The starting design is a 72-residue minibinder against a minor capsid protein from Coriobacteriia. The structures and outcomes described here all come from computation, and none has been measured in the lab.

Target sequence: MPAAVTVDLTKLIKRFSAKELEAKQVKFAMSVAEDMNAFTPEDTKRMHNSMQAASDFRQGFVIWDADYAAYVRDLPDSSIKHGKNPRAKADWPKAAKEAHGEDWERLAVDLLTEGA

Starting design: MEFRVDLLAAVLRFLALNPDDPFARRVRRRAGDELYFRLVERAFELFPDDERLRRGKRRHDELERERRRRAR

Predicted structure:
Amino acid sequence: MPAAVTVDLTKLIKRFSAKELEAKQVKFAMSVAEDMNAFTPEDTKRMHNSMQAASDFRQGFVIWDADYAAYVRDLPDSSIKHGKNPRAKADWPKAAKEAHGEDWERLAVDLLTEGA
Amino acid sequence: MEFRVDLLAAVLRFLALNPDDPFARRVRRRAGDELYFRLVERAFELFPDDERLRRGKRRHDELERERRRRAR
């Protein structure tokens, strides 16, 4: 069961089963992770595969587990190559939040207001 | 490298930042003011370093004081 905040909200909107809430949490975390991946450095396929393999979307952990990912995140943006991905950023999660943060908030609400 | 992405925390953040949205109005209607403002305050607790929420908290506190003074 996710954090205690779950109980208060679900009672006010709709009583979801634990399985229903887990599925919605997975959808949310995966959507955010995919938006973040649009900003990863040029080896985007490798980074995408790392994220898919390492993450625990049920628990809300989006993870890049490649040594390369950790190294690239600490580089200055001027060092990032843009040949394959013109949107690539060293701090790609922050870049995605700046571009999509409000979309993520709306998605979260939409997931809780869908029919179960 | 990891990031926390929690659906229900994001919904609480939405409530605190968008009090006029139809979803937020529905939640407030169902909960009543007392519980609703506790949910909004929970968002302030969950994201203490969020600049938008800190601005929202100040405005929230001001409006709550005005509402109580006016007594409907």

The binder's N-terminal strand pairs with a target strand through backbone hydrogen bonds to G60, V62 and W64. Its first helix lays L7, L8, V11 and F14 across a largely hydrophobic target surface that includes L9, F28, A108, V109 and L112. The next two helices reach target V5, L12 and T113, and salt bridges form with target E105 and R106. Each mutant is compared with the parent sequence, the best design up to that point. Mutations always refer to the binder.

## M1W+A10I+R52Y

This mutant is inferior to the starting design by the score. At the tip of the strand, W1 keeps its backbone pairing but loses methionine's side-chain contacts with target W64, W92 and P93. Y52 gives up a salt bridge to target E105. These losses may outweigh I10's added contacts with target E105 and A108.

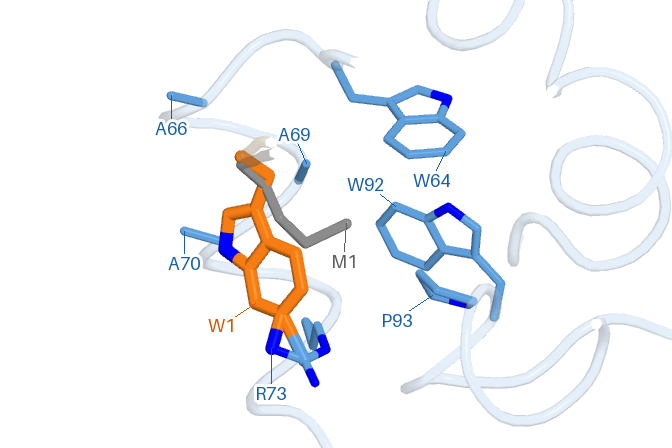
M1W near target W64, R73, W92 and P93, with the old side chain gray, the new one orange and target residues blue. Dashes in these pictures mark polar contacts in a single prediction; some don't hold up in repeat predictions, and the text doesn't count them.

## E2V+V11E+L39I

The mutant comes out far behind in the prediction. It cannot be placed reliably on the target, so its contacts are unknown. V11, in the first helix, normally sits among target L9, A108 and L112, and burying a charge there is a plausible cause.

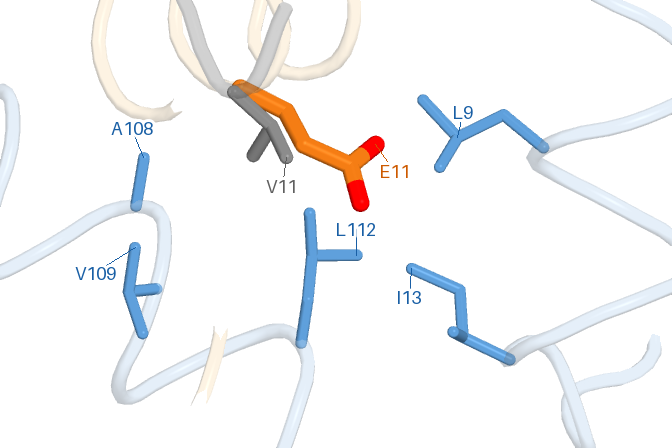
V11E with target L9, A108, V109 and L112.

## F23Y+L39M

Predicted affinity falls with this pair. In the second helix, Y23 holds target V109 and T113 but loses I13, while M39 finds no lasting partner. Binder R30 also ends up near target R15, where like charges may repel.

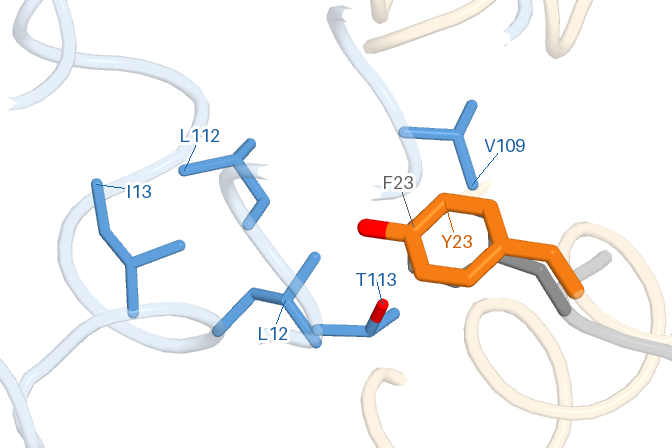
F23Y beside target I13, V109 and T113.

## F3L+F14A

This mutant comes out ahead in the prediction and becomes the parent sequence. L3 retains phenylalanine's contacts with target M36, W64 and P93. A14 leaves target E105 and R106 and only grazes V109. Smaller side chains may seat more easily, but the contacts do not explain the gain.

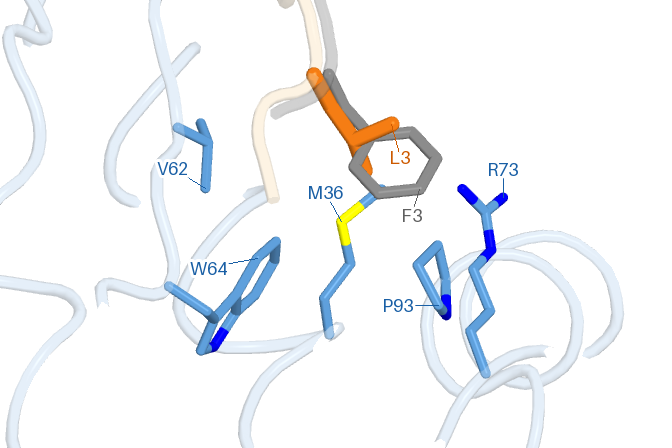
F3L among target M36, V62, W64 and P93.

## F23Y+R30I+L39M

The modelled interface improves, and all three mutations are carried forward. Where R30 only brushed the target, I30 rests against L12, T113 and A116, a mostly nonpolar patch that should suit it. Y23 now meets target R106 and V109, and M39 reaches target D8 and L9. R30I may be what separates this from the earlier F23Y+L39M mutant, although the parent sequence has changed too.

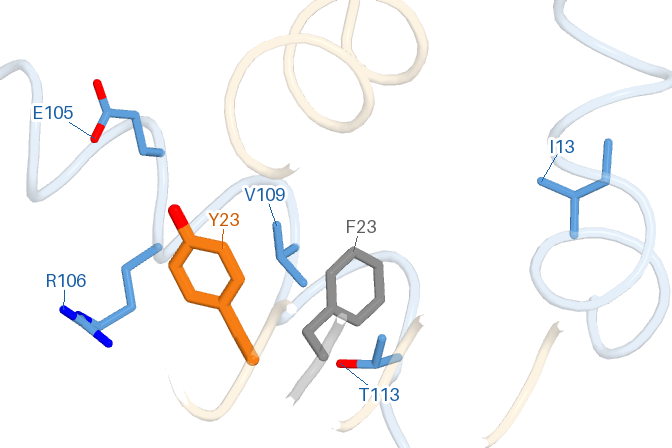
F23Y beside target R106, V109 and T113.

## L3W+L8S+R42L

Predicted affinity falls sharply, and the model finds no convincing binding position. Tryptophan may crowd the site between target M36, W64 and P93. Serine offers little to replace L8's contacts with target L9 and L112, and L42 cannot form arginine's salt bridge to target D8.

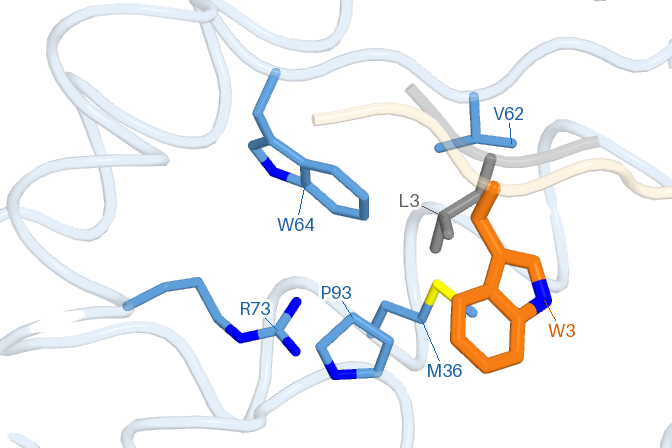
L3W with target M36, W64 and P93.

## L3F+R26A+L63V

The mutant is far inferior by the score. The restored F3 touches target W64 and P93 but misses M36. A26 drops a marginal contact with target T113, and position 63 stays off the interface. This is consistent with a preference for leucine at position 3, though the contacts hardly account for so large a drop.

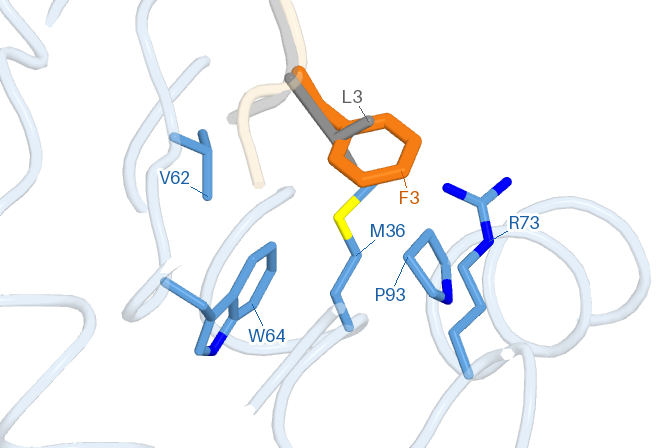
L3F among target M36, V62, W64 and P93.

## L8R+D21Q+L35S

These mutations are predicted to strengthen binding, and all enter the parent sequence. R8 gives up target L112 but keeps L9, reaches M1 and hydrogen-bonds to T6. A long chain with a polar tip seems to suit this spot. Q21 loses the salt bridge to target R106, and S35 largely lets go of target K11. Elsewhere, binder L15, M39 and L46 gain target V109, L12 and V5, respectively, so the benefit may be spread out.

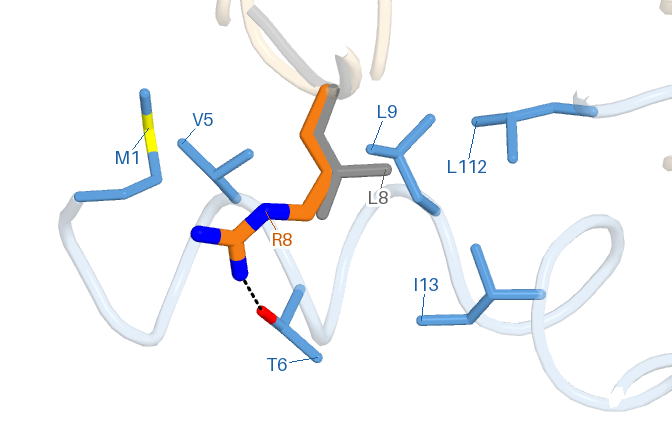
L8R near target M1, T6, L9 and L112.

## E2K+R8K+R38H

Predicted affinity is essentially unchanged, so the parent sequence stays. K2 lies against target F61 and I63 as glutamate did, suggesting that its charge matters little. K8 preserves the hydrogen bond to target T6, and H38 adds one to target D8.

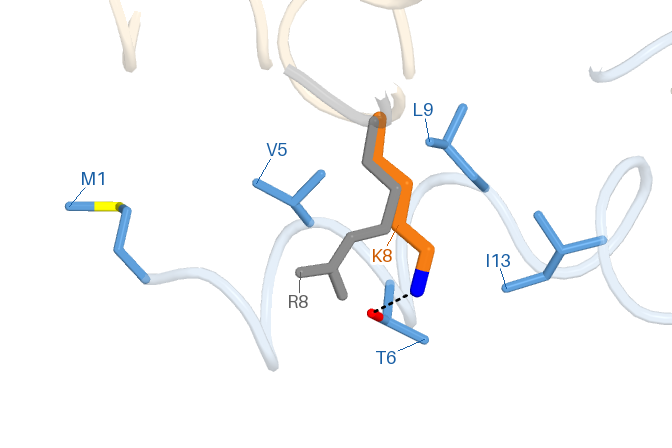
R8K near target M1, T6 and L9.

## D6H+R26A

The mutant comes out level in the prediction and is not adopted. H6, in the loop after the strand, keeps target M1 and adds G60. A26 loses the salt bridge to target D110 and hydrogen bond to T113 that R26 makes in this parent sequence. Those bonds are either worth little or offset by H6.

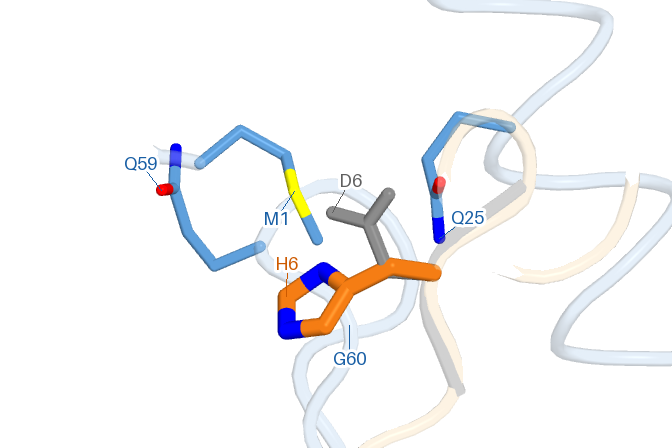
D6H beside target M1, Q59 and G60.

## M1Y+A9G+Y23E

The modelled interface deteriorates markedly. Y1 keeps methionine's partners and adds target A69 and R73, while E23 still touches target R106 and V109, so local contacts explain little. Glycine may loosen the first helix, whose R13 and L15 lose target E105 and V109. Glutamate may also be a poor neighbour for nonpolar V109.

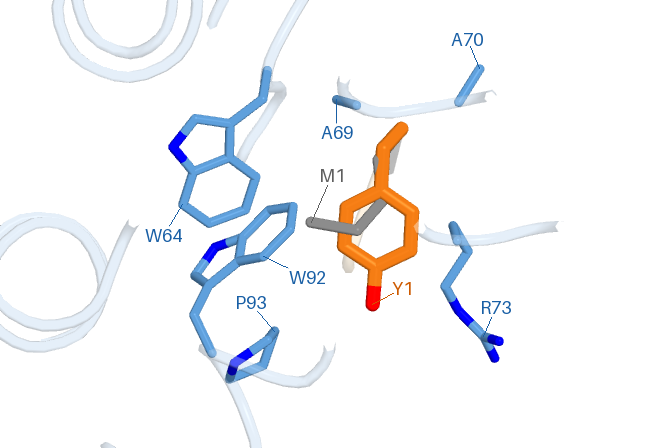
M1Y near target W64, A69, R73, W92 and P93.

## E2Y+V27H+M39L

This combination is predicted to weaken binding greatly. Y2 keeps glutamate's contacts with target F61 and I63. H27, however, loses target L12, and L39 loses D8, L9 and L12. The second and third helices appear to lose much of their hold on this target helix.

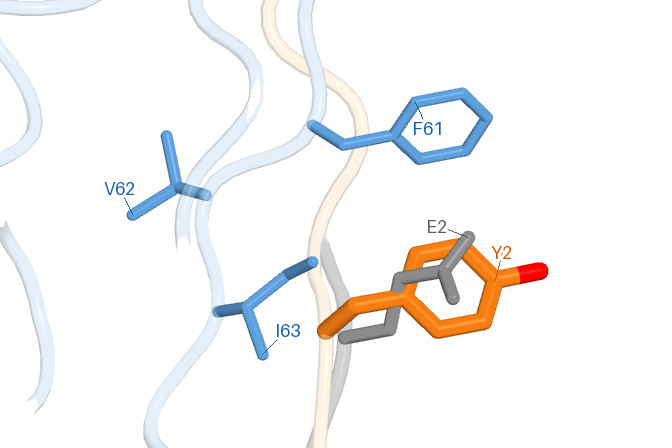
E2Y beside target F61 and I63.

## M1E+L7Y

The pair comes out well behind in the prediction. E1 gains a salt bridge to target R73 but leaves W92 and P93. Y7 retains most of leucine's contacts and hydrogen-bonds to the backbone of target A108 and L112. Its bulk may shift the first helix, since binder R8, V11 and L12 all lose contacts.

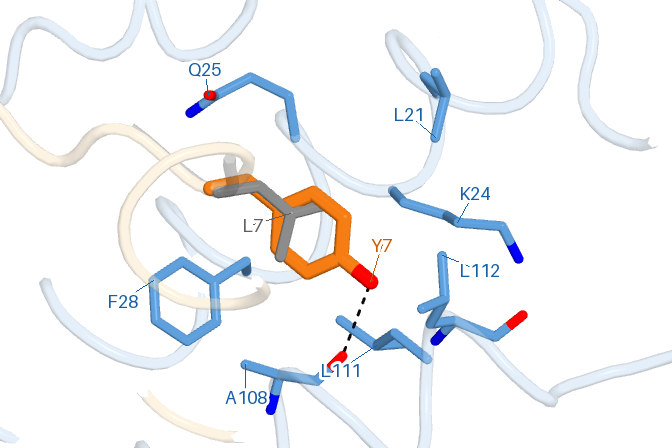
L7Y among target K24, Q25, F28, A108, L111 and L112.

## R4W+V11W+Y23D

Predicted affinity drops. W4 reaches target P2 and V5 but forfeits a hydrogen bond to the backbone of Q59, and D23 loses target R106. W11 adds target L12, I13 and a hydrogen bond to T113, yet its binder neighbours R8, L12 and L15 each lose a contact, possibly because the large ring displaces their helix.

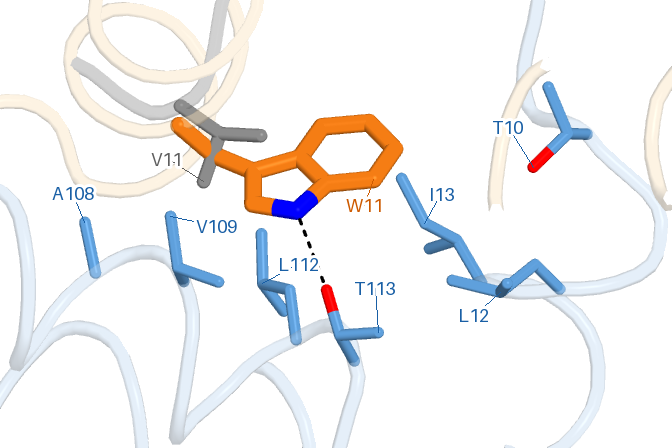
V11W with target L12, I13, A108, V109, L112 and T113.

## R4K+L7M+I30A

By the score, this mutant is much inferior. K4 reproduces arginine's contacts. M7 touches the same target residues as leucine but lacks the hydrogen bond from its backbone to target Q25. A30 seems too short to cover target L12, T113 and A116. Either loss could contribute.

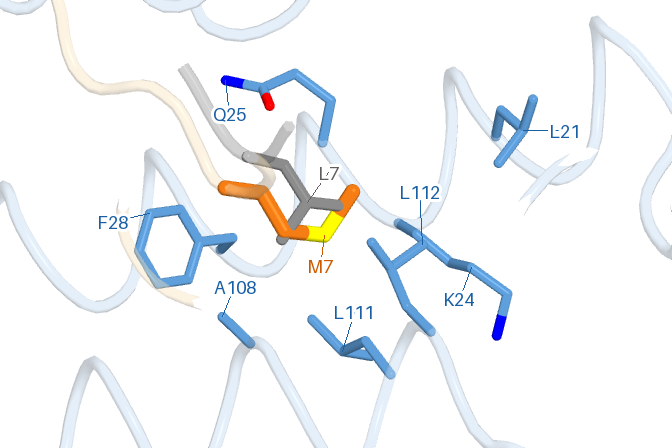
L7M among target K24, Q25, F28, A108 and L112.

## R4L+L17K+V27F

The modelled interface deteriorates severely. L4 lies against target G60 and F61 but loses the hydrogen bond to Q59. K17 gains a salt bridge to target E105 as binder R13 loses its own, perhaps a mere exchange. F27 still meets target L12, but binder V11 and L12 lose target V109 and L9, hinting that the helices sit less well.

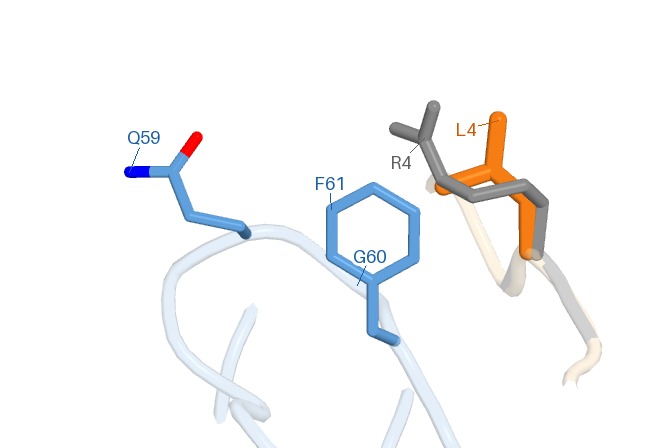
R4L beside target Q59, G60 and F61.

## The resulting design

The best design overall carries F3L+L8R+F14A+D21Q+F23Y+R30I+L35S+L39M. It comes out far ahead of the start in the prediction, and its interface is modelled with confidence.

Final sequence: MELRVDLRAAVLRALALNPDQPYARRVRRIAGDESYFRMVERAFELFPDDERLRRGKRRHDELERERRRRAR

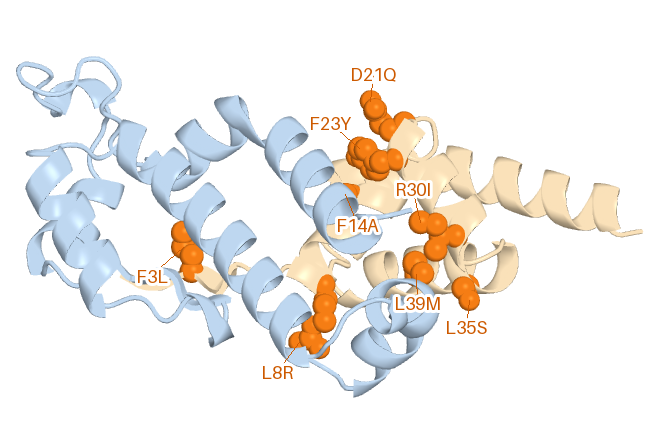
The whole final complex, with the target pale blue, the binder pale orange and side chains that differ from the start as orange spheres.

## What the target wants

The predictions favor a binder strand paired with target G60, V62 and W64, with medium-sized hydrophobic side chains at binder M1, L3 and V5. In the first helix, they favor L7 against target F28, A108 and L111, and compact V11 against A108, V109 and L112. Nonpolar V27, I30 and M39 on the binder cover target L12.

Around this core, the favored designs have arginine or lysine at binder position 8 to reach target T6, and keep R4 near target Q59, R13 near E105 and R42 near D8. Binder position 2 appears to accept either charge.

The predictions disfavor mutants with aromatic residues at binder positions 1, 3, 7, 11 or 27, acidic residues at 1, 11 or 23, alanine at 30, or glycine in the first helix. Every mutation was made in combination, so these preferences are inferences. Extra contacts at one residue often fail to pay off when nearby residues lose theirs.